# Designing an antibody Fv against bacterial translation initiation factor Sui1

Target sequence: MALVYSTDGGRMCPQCRQPQPSCRCAETARQAVRGDGNVRVSRERAGRGGKTVTLVRGLALDETALAALGKRLRSACGAGGALKDGVLEIQGDHVERVLELLAREGHSARRSGG

Starting Fv, with VH and VL each numbered sequentially: VH: QVQLQESGAEVMKPGASVKISCKATGYTFTNNDMEWVKQRPGHGLEWIGEIDPKEGDTYYNEKFKGKATFTADTSSNTAYMQLSSLTSEDSAVYYCARKRRFIDYWGQGTTLTVSS VL: DIELTQSPATLSVTPGDSVSLSCRASQSVYRLLHWYQQKSHESPRLLIKYATTLESGIPSRFSGSGSGTDFTLSINSVETEDFGMYFCQQTFSTPWTFGGGTKLEIK

All structures and outcomes here are computed from models of the complex, not measured.

## 1. VL positions 91 and 96

In CDR-L3, VL Thr91 hydrogen-bonds to the target's Ser108 and VL Trp96 rests against its Arg110. What happens with asparagine in place of Thr91 and tyrosine in place of Trp96?

Result: The variant ranks far worse than the starting design, which remains the running best. No reliable pose emerges, and either substitution could be responsible.

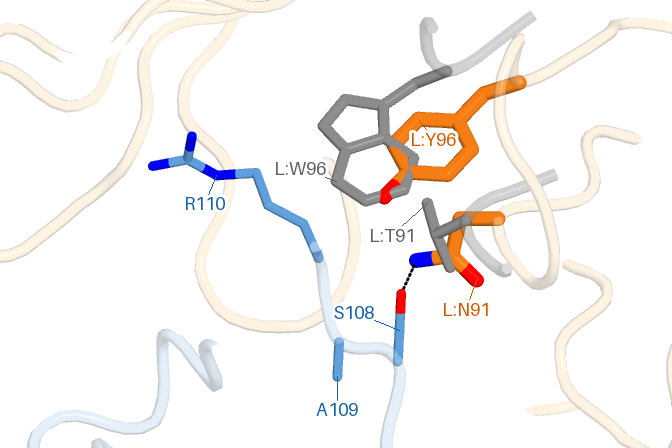
VL Thr91 to Asn and Trp96 to Tyr near target Ser108 and Arg110, with old side chains gray, new ones orange and target residues blue. Each close-up shows one of several predicted models, with close polar atoms joined by dashes; the discussion ignores those that don't recur across predictions.

## 2. VH positions 52 and 99

VH Asp52 (CDR-H2) forms a salt bridge with the target's Arg40 but lies near its like-charged Asp36. VH Lys99 (CDR-H3) makes a backbone hydrogen bond to target Asn38. How do tyrosine in place of Asp52 and glutamine in place of Lys99 fare?

Result: The pair scores far below the running best, with no dependable pose. Tyrosine cannot keep the salt bridge, a plausible cost, though the substitutions are not separated.

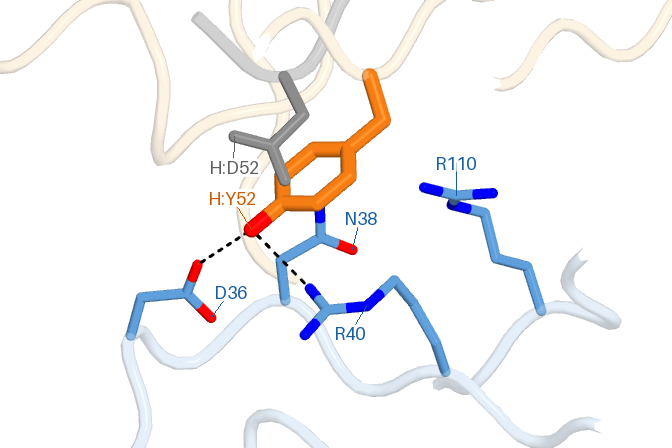
VH Asp52 to Tyr, with target Asp36, Asn38, Arg40 and Arg110.

## 3. VH position 101

VH Arg101 (CDR-H3) only brushes the target's Gly37, Asn38, Ala60 and Ser108. What does glycine in place of Arg101 do?

Result: This variant ranks better and becomes the running best. Gly101 makes a backbone hydrogen bond to target Asn38. Shedding a bulky side chain probably lets the main chain settle against this target loop.

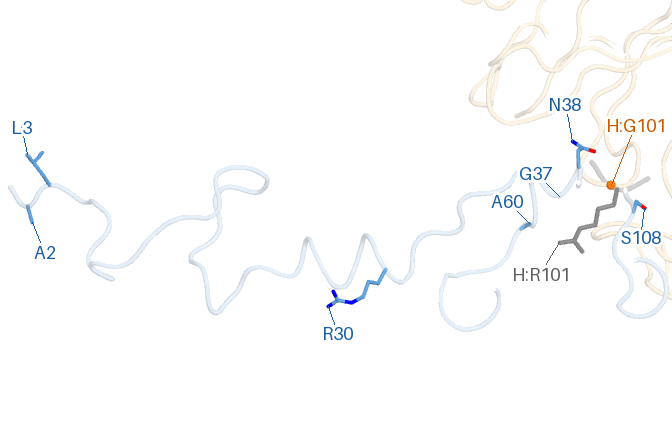
VH Arg101 to Gly, with target residues including Gly37, Asn38, Ala60 and Ser108.

## 4. VL position 96

VL Trp96 lies against the target's Arg110. With VH Gly101 carried forward, what comes of tyrosine in place of Trp96 alone?

Result: It ranks far worse, and the model cannot place the Fv with confidence. Tryptophan's broader ring may support the arginine in a way tyrosine cannot.

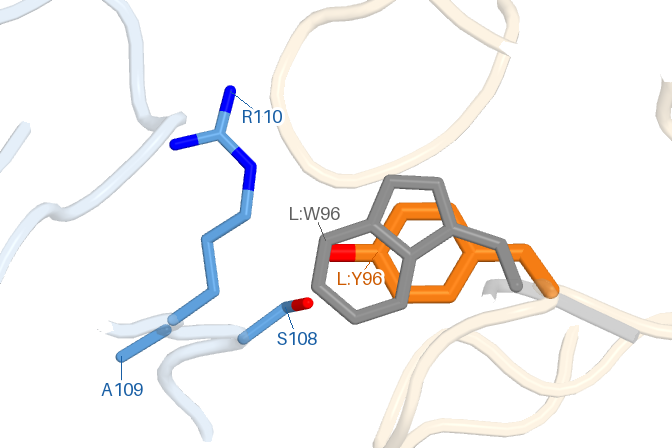
VL Trp96 to Tyr, with target Ser108, Ala109 and Arg110.

## 5. VL positions 91 and 94

VL Thr91 hydrogen-bonds to the target's Ser108, while VL Thr94, also in CDR-L3, touches its Arg110. What follows from aspartate in place of both Thr91 and Thr94?

Result: The variant falls far below the running best. Asp91 keeps only the backbone hydrogen bond to Ser108. Asp94 gains a salt bridge to Arg110, but VH Asp57 loses its own, so the new charge may merely displace an existing partner.

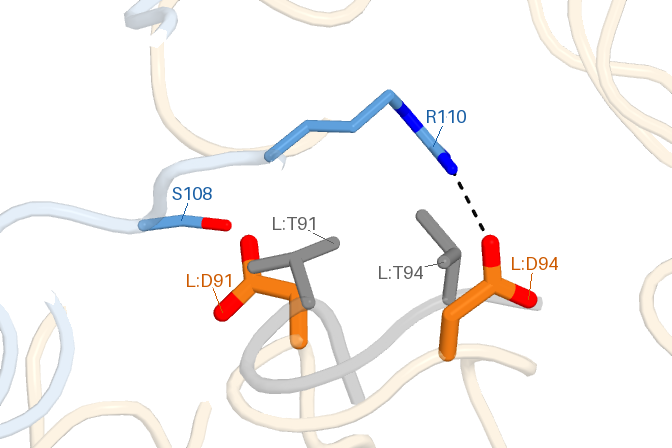
VL Thr91 and Thr94 to Asp, with target Ser108 and Arg110.

## 6. VL position 50

VL Tyr50 (CDR-L2) grazes the target's Gly106 and Ser108. How does phenylalanine in place of Tyr50 compare?

Result: It ranks worse, so tyrosine stays. Phe50 grazes only Gly106. The missing hydroxyl may suit this polar loop, but such faint contacts explain little.

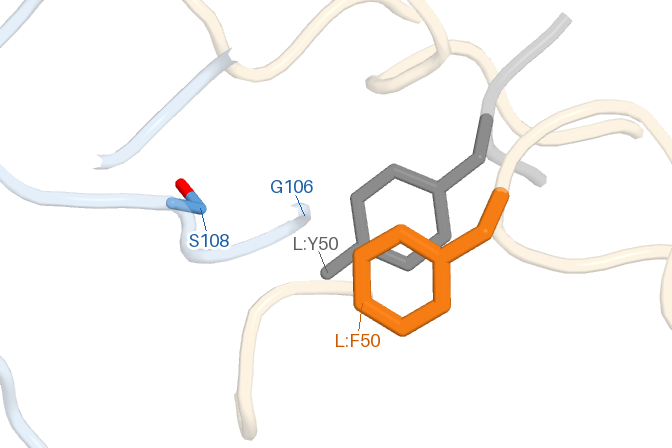
VL Tyr50 to Phe, with target Gly106 and Ser108.

## 7. VH position 57 and VL position 94

The target's Arg110 forms a salt bridge with VH Asp57 (CDR-H2) and contacts VL Thr94. What about glutamate in place of Asp57 and aspartate in place of Thr94?

Result: Together they score far below the running best. Asp94 pairs with Arg110, while Glu57 leaves it and just skims target Arg40. VH Lys99 ends up near the like-charged Arg110, and both Lys99 and VH Gly101 lose their hydrogen bonds to target Asn38. The new pairing seems to unsettle its neighbors.

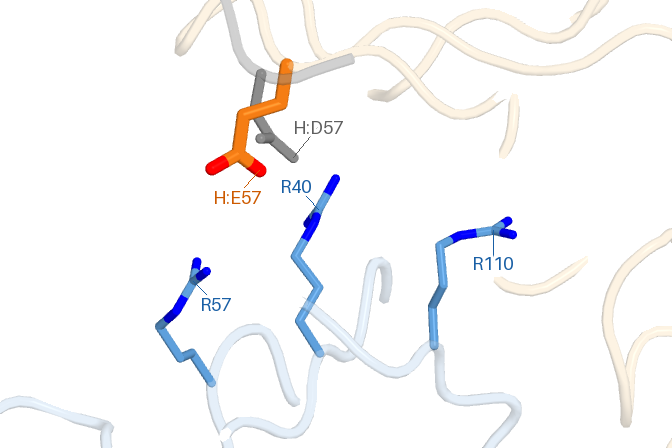
VH Asp57 to Glu, with target Arg40, Arg57 and Arg110.

## 8. VL positions 50 and 92

VL Tyr50 lightly touches the target's Gly106 and Ser108, and VL Phe92 (CDR-L3) sits against Ala103 in the target's helix. Where do glutamate in place of Tyr50 and asparagine in place of Phe92 lead?

Result: The variant ranks far worse and yields no trustworthy pose. Shorter polar side chains may cover this surface poorly, but neither substitution can be singled out.

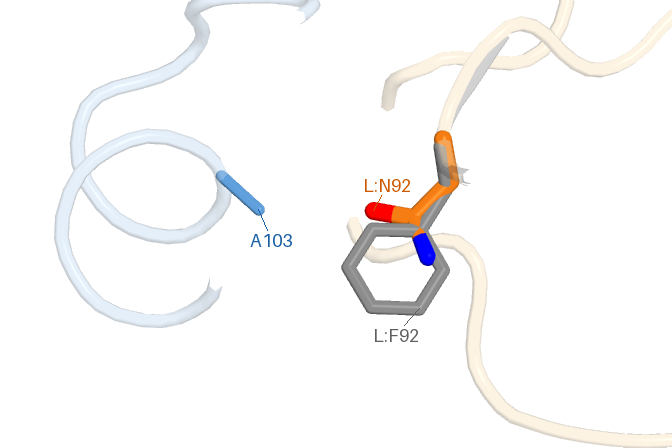
VL Phe92 to Asn beside target Ala103, with the variant overlaid on the earlier design's pose.

## 9. VH position 59

VH Tyr59 (CDR-H2) leans on the target's Arg110. What is the effect of threonine in place of Tyr59?

Result: It scores far below the running best. Thr59 makes no lasting target contact, and Arg110 loses VH Asp57 and VL Thr94 while pairing with VH Asp33. The aromatic ring probably helps hold the arginine in position.

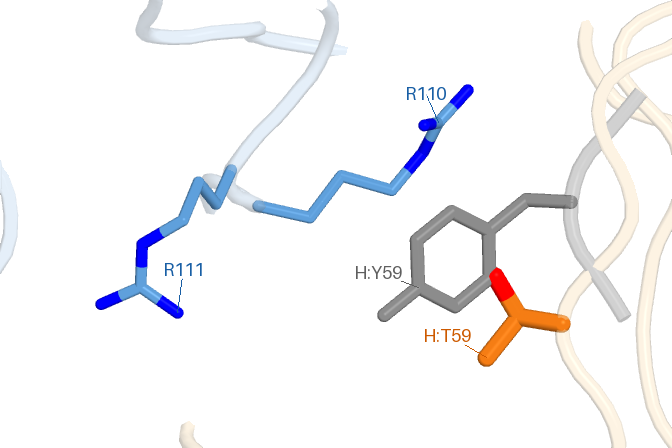
VH Tyr59 to Thr, with target Arg110 and Arg111.

## 10. VH positions 31 and 59

VH Asn31 (CDR-H1) has slight contact with the target's Asp36, and VH Tyr59 flanks its Arg110. How do tyrosine in place of Asn31 and serine in place of Tyr59 perform?

Result: This pair ranks far worse, its pose unresolved. That fits a need for the ring at 59, although Tyr31 could contribute.

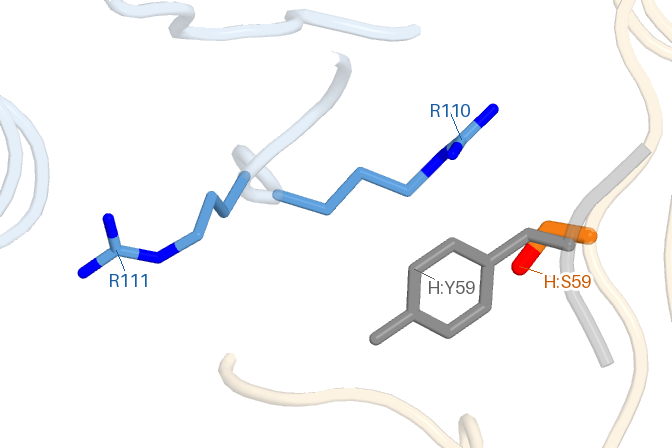
VH Tyr59 to Ser, with target Arg110 and Arg111.

## 11. VL position 94

VL Thr94 nestles against the target's Arg110. What does leucine in place of Thr94 bring?

Result: The variant lands far below the running best, without a credible pose. A larger, wholly nonpolar side chain may crowd this charged site.

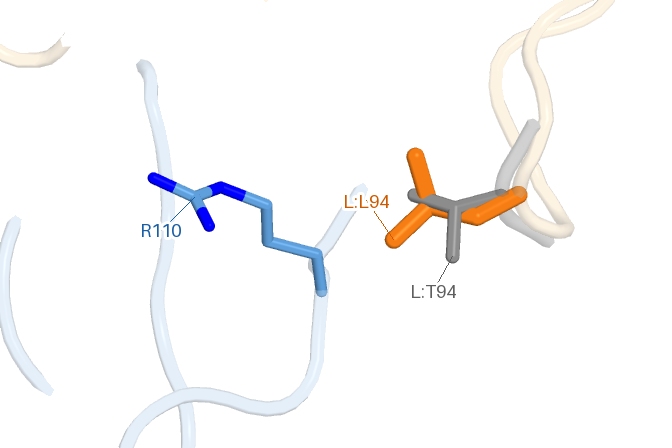
VL Thr94 to Leu, with target Arg110.

## 12. VL positions 32 and 34

In CDR-L1, VL Leu32 fits against the target's Ala103, Gly106, His107 and Ser108, while VL His34 just reaches Ser108. What happens with phenylalanine in place of both Leu32 and His34?

Result: It ranks far worse, and no convincing pose is found. There may be too little room for the new rings where the target's helix gives way to a loop.

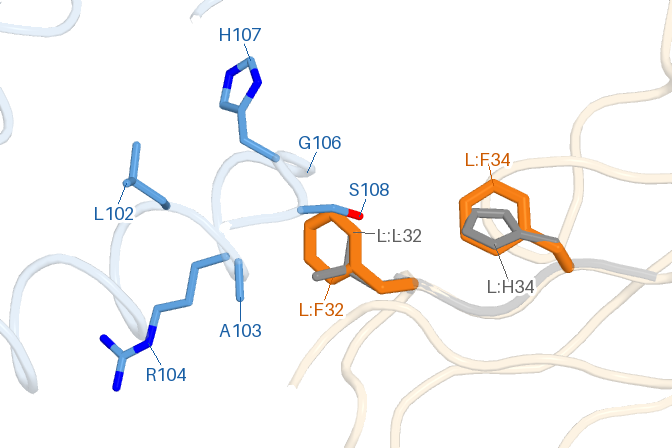
VL Leu32 and His34 to Phe near target Ala103, Gly106, His107 and Ser108, with the variant overlaid on the earlier design's pose.

## 13. VH position 31 and VL position 96

VH Asn31 skims the target's Asp36, and VL Trp96 contacts its Arg110. How does serine in place of Asn31 combine with tyrosine in place of Trp96?

Result: The combination scores far below the running best and has no settled pose. Tyr96 does the same alone in variant 4, so little is learned about Ser31.

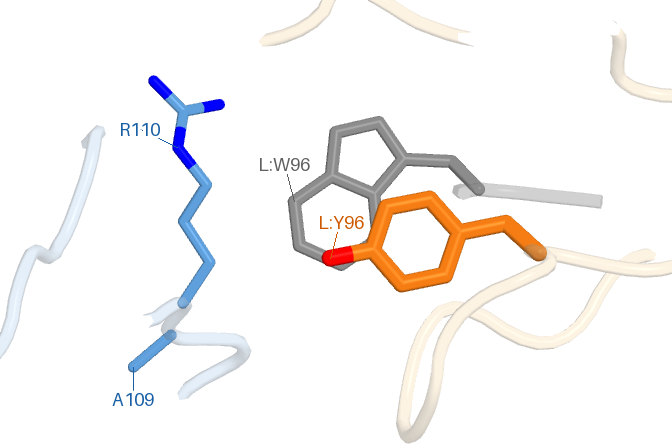
VL Trp96 to Tyr, with target Ala109 and Arg110.

## 14. VL position 92

VL Phe92 covers the target's Ala103. How does tryptophan in place of Phe92 fare?

Result: It ranks far worse, leaving the pose uncertain. The wider, rigid ring may fit poorly against the helix.

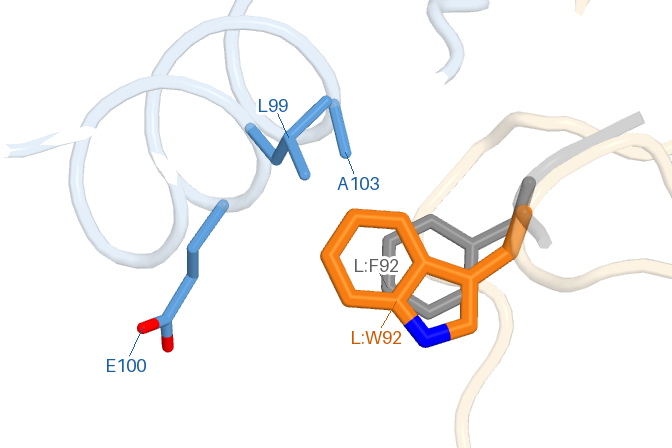
VL Phe92 to Trp, with target Leu99, Glu100 and Ala103.

## 15. VH position 100 and VL position 92

VH Arg100 (CDR-H3) brushes the target's Asp36, Gly37 and Asn38, and VL Phe92 rests on its Ala103. What comes of lysine in place of Arg100 and arginine in place of Phe92?

Result: The variant scores far above the running best and replaces it. Lys100 keeps the same light contacts. Arg92 still lies on Ala103 and adds a salt bridge to target Glu100. VL Tyr30 gains a hydrogen bond to target Arg104, while VL Thr91 loses its backbone bond to target Ser108. Arginine's long, flexible stem and charged tip plausibly suit this helix, but neither substitution is tested alone.

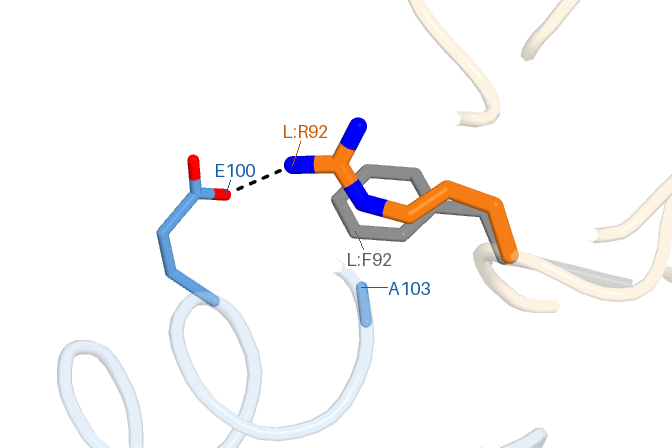
VL Phe92 to Arg, with target Glu100 and Ala103.

## 16. VL position 94

VL Thr94 still touches the target's Arg110 in the new running best. What does aspartate in place of Thr94 do by itself?

Result: It ranks far worse. Asp94 forms a salt bridge to Arg110, but VH Asp57 loses its bridge, and VH Lys99 sits near that arginine and loses its hydrogen bonds to target Asn38. As in variants 5 and 7, the added acid appears to disrupt the existing network.

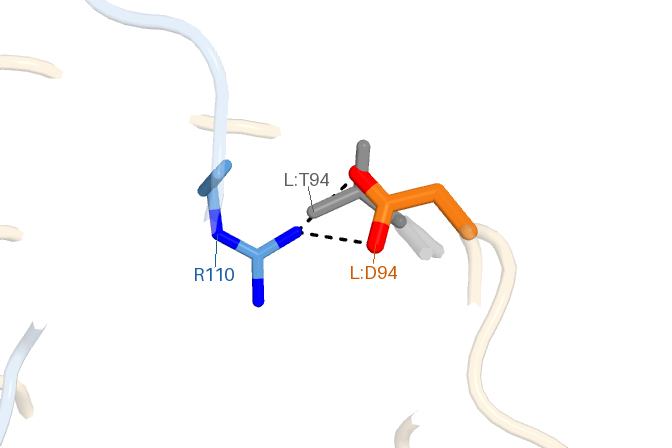
VL Thr94 to Asp, with target Arg110.

## What the predictions favor for this target

The best design is variant 15, carrying VH Lys100, VH Gly101 and VL Arg92. It ranks far better than the start, with a confidently predicted interface.

Final sequences: VH: QVQLQESGAEVMKPGASVKISCKATGYTFTNNDMEWVKQRPGHGLEWIGEIDPKEGDTYYNEKFKGKATFTADTSSNTAYMQLSSLTSEDSAVYYCARKKGFIDYWGQGTTLTVSS VL: DIELTQSPATLSVTPGDSVSLSCRASQSVYRLLHWYQQKSHESPRLLIKYATTLESGIPSRFSGSGSGTDFTLSINSVETEDFGMYFCQQTRSTPWTFGGGTKLEIK

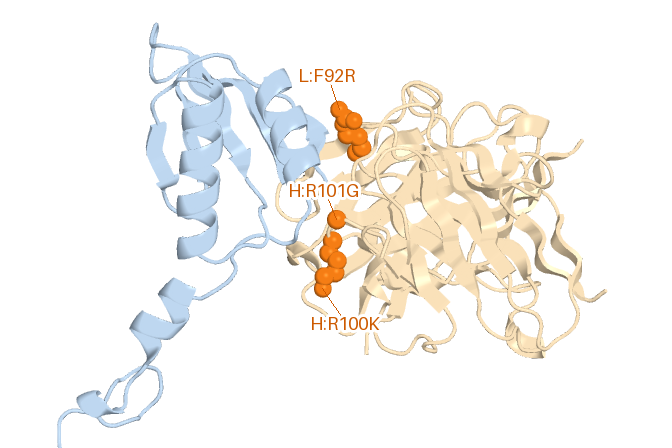
The final complex, with the target pale blue, the binder pale orange and side chains that differ from the start as orange spheres.

Around the target's Arg110, the predictions favor acids at VH 50 and 57, tyrosine at VH 59, tryptophan at VL 96 and a small, neutral threonine at VL 94. Target Arg40 pairs with VH Asp33 and Asp52. Target Asn38 takes hydrogen bonds from VH Lys99 and the backbone of VH Gly101, while target Ser108 bonds to Gly101 and VL Thr91.

Along the target's helix, the favored design uses VL Tyr30 to hydrogen-bond with Glu100 and Arg104, a compact VL Leu32 against Ala103, and VL Arg92 to pair with Glu100. Nearby, tyrosine is preferred to phenylalanine at VL 50.

The predictions argue against shrinking the aromatic residues around Arg110, putting aspartate or leucine at VL 94, and putting tryptophan at VL 92. A new salt bridge can come with a worse rank when established contacts are lost.